Engineer: This site on a SnoaL-like domain-containing protein from Hypoxylaceae mixes exposed aromatic and aliphatic side chains with charged ones. How does a 76-residue helical minibinder cover the greasy parts while satisfying the charges?

Target: MSSTDDLRSTMESTLLALLDTQAISPSNRDASRIVALMTPECKWFIKPDSFIAKYPFIKSPRTVADEEMHLAREIAALEESRVKILDSVVDAPARKASARVEHWTKYTNSERSTMEICWYFDFTDDGKKVSRVVEFIDTAVSSKVLEDMAKAGYKMKEEAEAAGK

Starting binder: SERLARLLDEAKEIAKKLDSADSFSDVDTASEAWDLYFDLKAELKKNKDAPEEVRAAIEDAAELVLTKMLQAFENN

Structure prediction before any mutation:
């Protein structure tokens, strides 16, 4: 009997469905889709811990409700985003999987940006839902965007102070 | 619109809170600012065909909110 192969296929389907919720297009703008894929007590982590320590307003972990609300805000703000799985591993006996995923995003009046995110999942025994999600983000890209904005504001303050002697 | 005017006022108010905040109240206020940043980006998308002064006002508000939020944690 190949029940492990059936479980692995189910886990793969759940993984693909969850990652598809992160691909935002005219036909895919419903944040509530993640709720059916998560257990009620599922925790959604944004990692690494050092990034969250620096920017603690980026909540980690998030509840199901927190993540649905955040995803709804992202959907409202984004013109489009896409995901491309670069690599994945599914360990059916362990009920775990990981994926390295390329994300790109387009905001209004901004250039497209890309980021690799490593995803880690814990699954229910039947593989149909996730009980834990980890997004390990590209801190180089994320930090550069945030720091460039801070430098711009800081530089304008220095210029104003110099002019006002 | 009434929603746009409200969001622009909220950006000014939250920026003032972040200028004067202590570390723990900074986190809650900055979390609200983070949400407002995305709301302003969504408003820009809705107004992409609006006059330049409207689009610039939304962009300036989003930049103000993000800048103040990051400045509150610059030394972490």
């Amino acid at each position: 009997m190949s029940s492990t192969d059936d479980l692995r296929s189910t886990m793969e389907s759940t993984l693909l469905a969850l990652l598809d919720t992160q691909a935002i297009s005219p036909s895919n703008r419903d944040a509530s889709r993640i709720v059916a894929l998560m257990t009620p007590e599922c925790k959604w982590f944004i990692k690494p811990d050092s990034f969250i320590a620096k920017y603690p307003f980026i909540k980690s972990p998030r509840t199901v409700a927190d993540e649905e609300m955040h995803l709804a805000r992202e959907i409202a703000a984004l013109e489009e985003s896409r995901v491309k799985i670069l690599d994945s591993v599914v360990d059916a006996p362990a009920r775990k999987a990981s994926a390295r995923v390329e994300h790109w995003t387009k905001y209004t009046n901004s250039e497209r940006s890309t980021m690799e995110i490593c995803w880690y999942f814990d699954f229910t025994d039947d593989g149909k839902k996730v009980s834990r999600v980890v997004e390990f983000i590209d801190t180089a890209v994320s930090s550069k965007v945030l720091e460039d904005m801070a430098k711009a504001g800081y530089k304008m303050k220095e210029e104003a102070e110099a002019a006002g002697k | 619109s009434e929603r746009l005017a409200r969001l622009l006022d909220e950006a000014k108010e939250i920026a003032k809170k972040l200028d004067s905040a202590d570390s723990f109240s900074d986190v809650d206020t900055a979390s609200e600012a983070w949400d407002l940043y995305f709301d302003l980006k969504a408003e820009l998308k809705k107004n992409k065909d609006a006059p330049e002064e409207v689009r610039a006002a939304i962009e300036d508000a989003a930049e103000l909110v993000l800048t103040k939020m990051l400045q509150a944690f610059e030394n972490n």

Analyst: The structures and binding effects here are computed estimates that only experiments could confirm. Initially, the binder's second and third helices surround target loop residues P56 and F57. The second also runs past target R73, A76 and A77, and the third meets target L146, M149 and A150.

Engineer: How does a candidate with F38L, K45R and M69V stack up against the start?

Analyst: Ahead of it in predicted binding, so all three carry into the current lead. L38 keeps target R73 but gives up H70 and E74, and V69 still touches target F57. R45 keeps one of lysine's three backbone hydrogen bonds, to target A76, and lies against R29 despite their like charges. Binder K41 gains a bond to target T108's backbone. The contacts don't single out a cause.

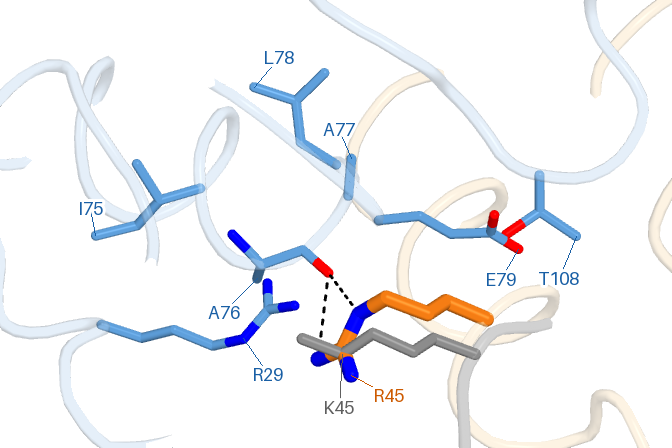
K45R near target R29, A76 and E79, with the old side chain gray, the new one orange and target residues blue. The close-ups each come from a single predicted structure, whose polar contacts are dashed; the text goes by what most predictions agree on, which may be fewer bonds.

Engineer: Are R45Q, E59Q and E63I an upgrade or a downgrade?

Analyst: A predicted downgrade. Q45 trades the bond to target A76 for one to T108, and Q59 loses glutamate's bond to target N109. I63 reaches target M149 and M156, but binder T67 loses its bond to target A150. The added nonpolar contact may not repay those losses.

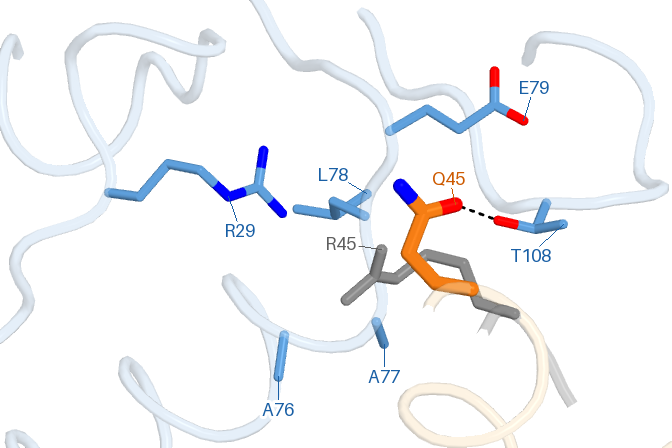
R45Q beside target R29, A76, E79 and T108.

Engineer: What happens to binding with K41F, R45F and V69N?

Analyst: Predicted binding drops sharply, with no reliable placement of the binder. Phenylalanine side chains cannot donate the hydrogen bonds K41 and R45 make to the target backbone, and asparagine puts a polar group by target F57. Any of these could contribute.

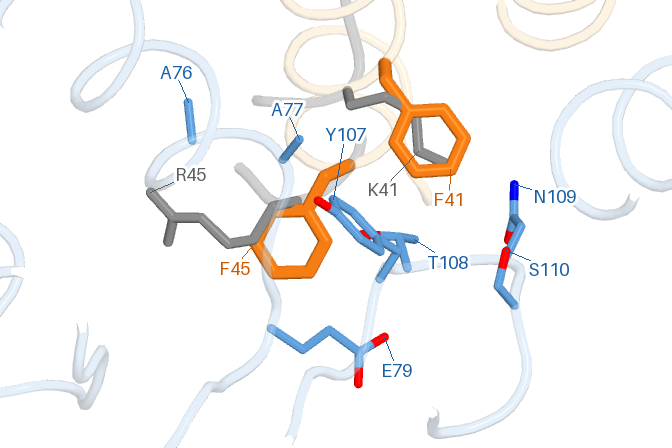
K41F and R45F with target A76, E79, Y107 and T108.

Engineer: Should K41H, R45I and E59Y keep, gain or lose binding?

Analyst: They are expected to lose a great deal, and the docking is uncertain. The original residues hydrogen-bond to target T108, A76 and N109 respectively, so disturbing that whole polar cluster is a plausible cause.

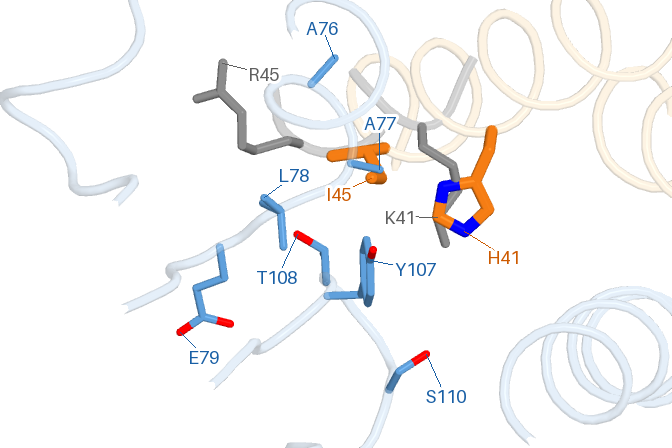
R45I and K41H with target A76, E79, Y107 and T108.

Engineer: Where do L38R, A42Q and F73Y stand against the current lead?

Analyst: Far behind in the predictions, without a trustworthy arrangement to inspect. R38 could bring positive charge near target R73, glutamine could crowd target A76 and A77, and tyrosine adds a hydroxyl to the ring facing target P56 and F57.

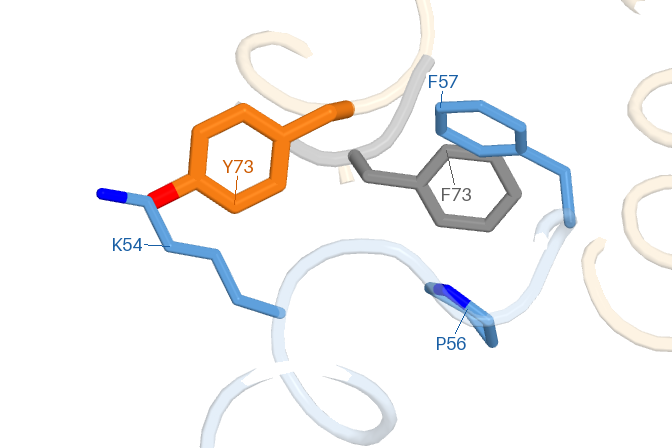
F73Y, laid onto the earlier design's pose, with target K54, P56 and F57.

Engineer: Would A30N, D35N and A42G be a step up or down?

Analyst: A large predicted step down, and the binder's position is unresolved. N35 lacks the charge for the salt bridge to target R73, and N30 adds polarity where alanine meets target F57. G42 removes the methyl facing target A76 and A77 and may loosen the helix.

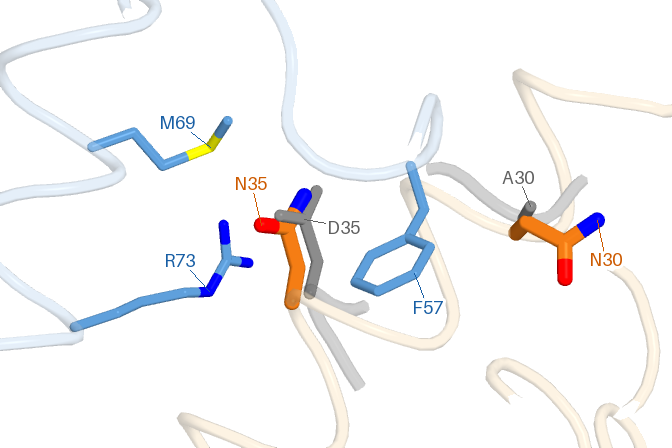
D35N and A30N with target F57, M69 and R73.

Engineer: Suppose R45V, L66I and N76H go in. What does binding do?

Analyst: It decreases in the model. V45 touches target A77 but loses R29, E79 and the A76 bond, plausibly because it is short and nonpolar. I66 keeps target M149 but loses A150, while H76 picks up target K54.

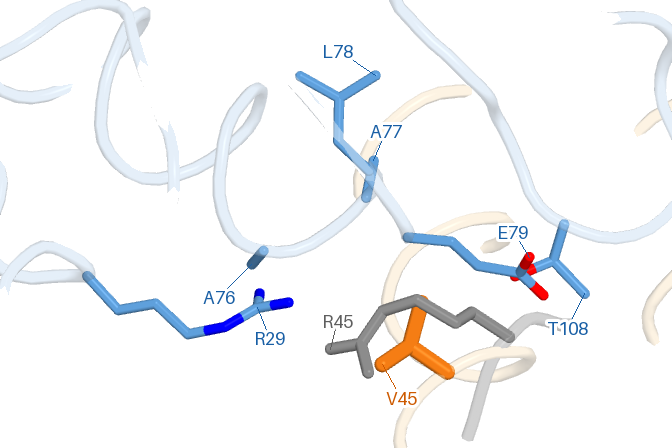
R45V with target R29, A76, A77 and E79.

Engineer: Are A30G, S31H and W34Y likely to keep, gain or lose binding?

Analyst: Likely to gain, and this candidate becomes the current lead. H31 hydrogen-bonds to target P56's backbone, where serine bonds to F57's, and also rests against F57 and K59. Y34 keeps target F57 and exchanges L146 for I58, while binder L66 picks up L146. G30 only grazes F57, and binder K41 loses its T108 bond. A closer fit around the target loop may explain the gain, though no swap is isolated.

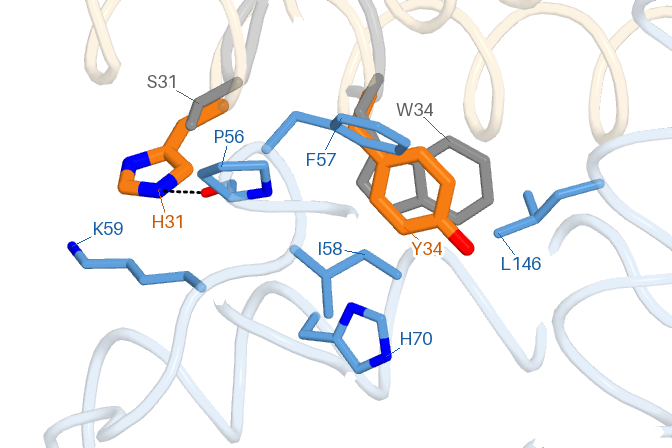
W34Y and S31H with target P56, F57, I58 and K59.

Engineer: How do D35E, A42E and K48R compare with the current lead?

Analyst: They fall behind, by prediction. E35 preserves the salt bridge to target R73 and adds target M69, while position 48 stays marginal. E42 keeps target A76 but loses A77, so glutamate may suit that small nonpolar patch poorly.

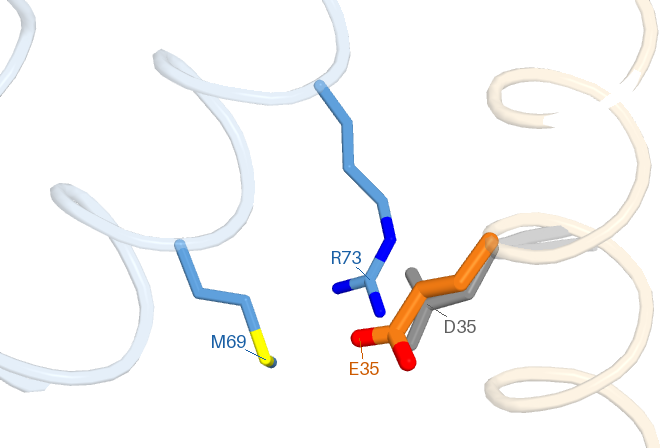
D35E beside target M69 and R73.

Engineer: Upgrade or downgrade for Y34E, D35L and A42V?

Analyst: A modelled downgrade. E34 gains a salt bridge to target R62 but leaves F57. L35 touches target H70 and R73 without aspartate's charge pairing, and V42 adds R73 to its contacts. The new contacts seem not to replace the lost ring and salt bridge.

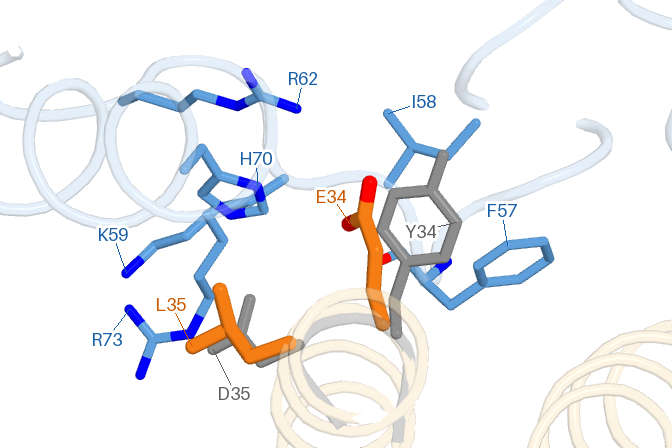
Y34E and D35L with target F57, R62, H70 and R73.

Engineer: What do D35G, K41I and V69M do to binding?

Analyst: Computed binding decreases. G35 gives up the salt bridge to target R73, a plausible cost, and I41 shifts from target Y107 to A77. Restored M69 still meets target F57, but amid other swaps it can't be ranked against valine.

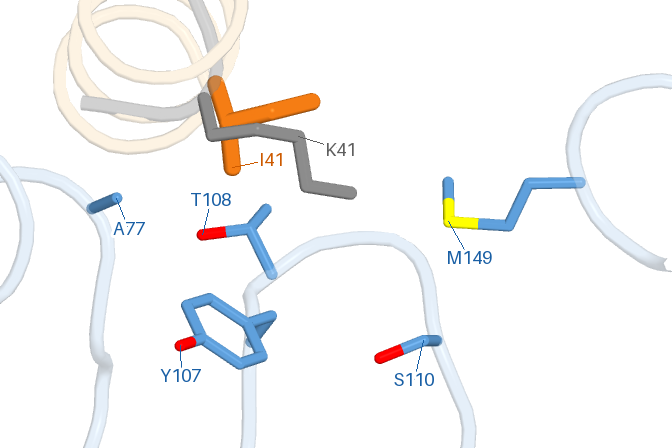
K41I with target A77, Y107 and T108.

Engineer: Would D35E, D39N and L44M keep, gain or lose binding?

Analyst: They are expected to lose some. E35 retains its salt bridge to target R73, and M44 still meets target T108. N39 reduces the second salt bridge to a hydrogen bond, suggesting that R73 prefers two acidic partners, although E35's extra length could also matter.

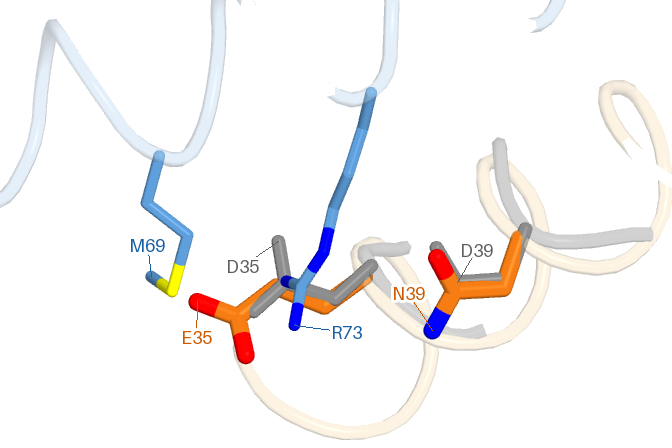
D35E and D39N beside target M69 and R73.

Engineer: How do G30E, K48Q and L70M stack up?

Analyst: Behind the current lead in predicted binding. Yet E30 touches target F57, Q48 hydrogen-bonds to target E79, and M70 adds target L146 and E147. Binder R45 leaves target R29, but the contacts don't clearly explain the decline.

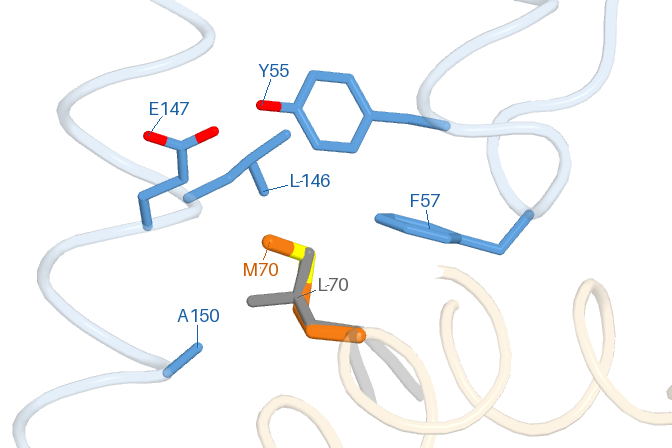
L70M with target Y55, F57, L146, E147 and A150.

Engineer: Are Y37W, L38Q and K68G an upgrade or a downgrade?

Analyst: A downgrade, the model suggests. W37 and Q38 keep their partners, target M149 and R73. G68 removes a like charge near target K157, which gains a salt bridge with binder D19. Those contacts don't account for the loss; glycine might destabilize the helix, or position 38 might prefer a nonpolar residue.

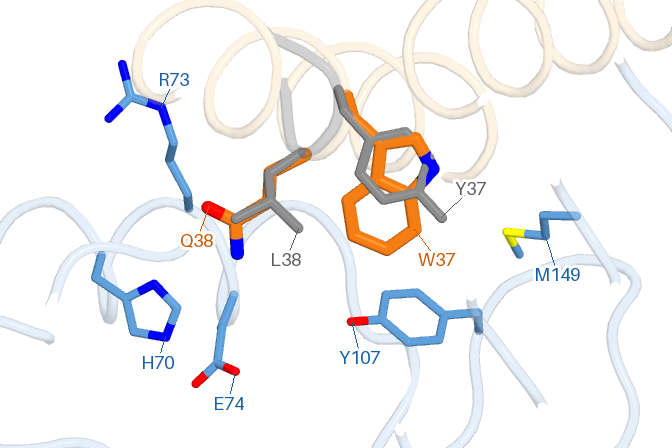
L38Q and Y37W with target R73, Y107 and M149.

Engineer: And what happens with A42L, L66M and N76I?

Analyst: Predicted binding falls steeply. M66 adds target F57, and I76 merely brushes target A53 and P56. L42 loses target A77, while binder K41, L44 and R45 lose target Y107, T108 and R29 respectively. Leucine's bulk may push that end of the helix away.

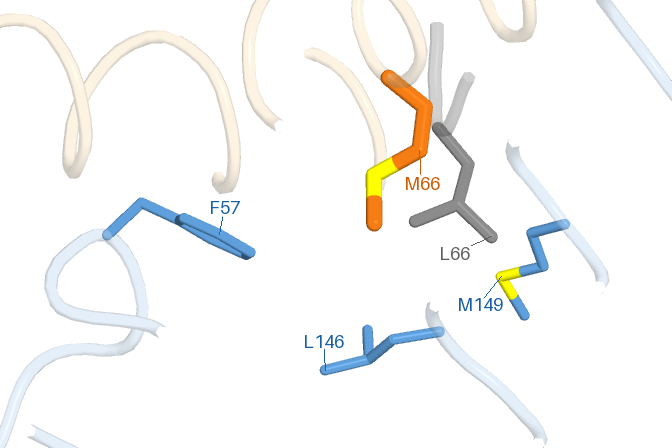
L66M with target F57, L146 and M149.

Engineer: Which design comes out best overall?

Analyst: The one carrying F38L, K45R, M69V, A30G, S31H and W34Y. It is predicted to bind far better than the start, with a confidently modelled interface.

Final binder: SERLARLLDEAKEIAKKLDSADSFSDVDTGHEAYDLYLDLKAELRKNKDAPEEVRAAIEDAAELVLTKVLQAFENN

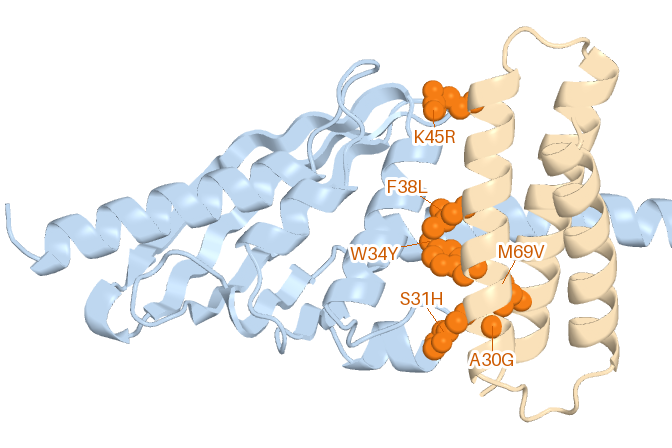
The whole final complex, with the target pale blue, the binder pale orange and side chains that differ from the start as orange spheres.

Engineer: So what does this target want from a binder?

Analyst: The predictions favor rings and nonpolar side chains around target F57, supplied by binder H31, Y34, V69, L70 and F73, with Y37 and L66 covering target M149. They favor acidic D35 and D39 at target R73, with L38 alongside. Binder position 42 seems to suit alanine against target A76 and A77, since every candidate making it larger or smaller fares worse. Long, basic K41 and R45 are favored near target Y107 and A76.

The predictions discourage neutralizing the acidic pair, crowding position 42, making 41 or 45 hydrophobic, or adding contacts at the expense of established ones. Because the swaps come in groups, each single-position preference remains an inference.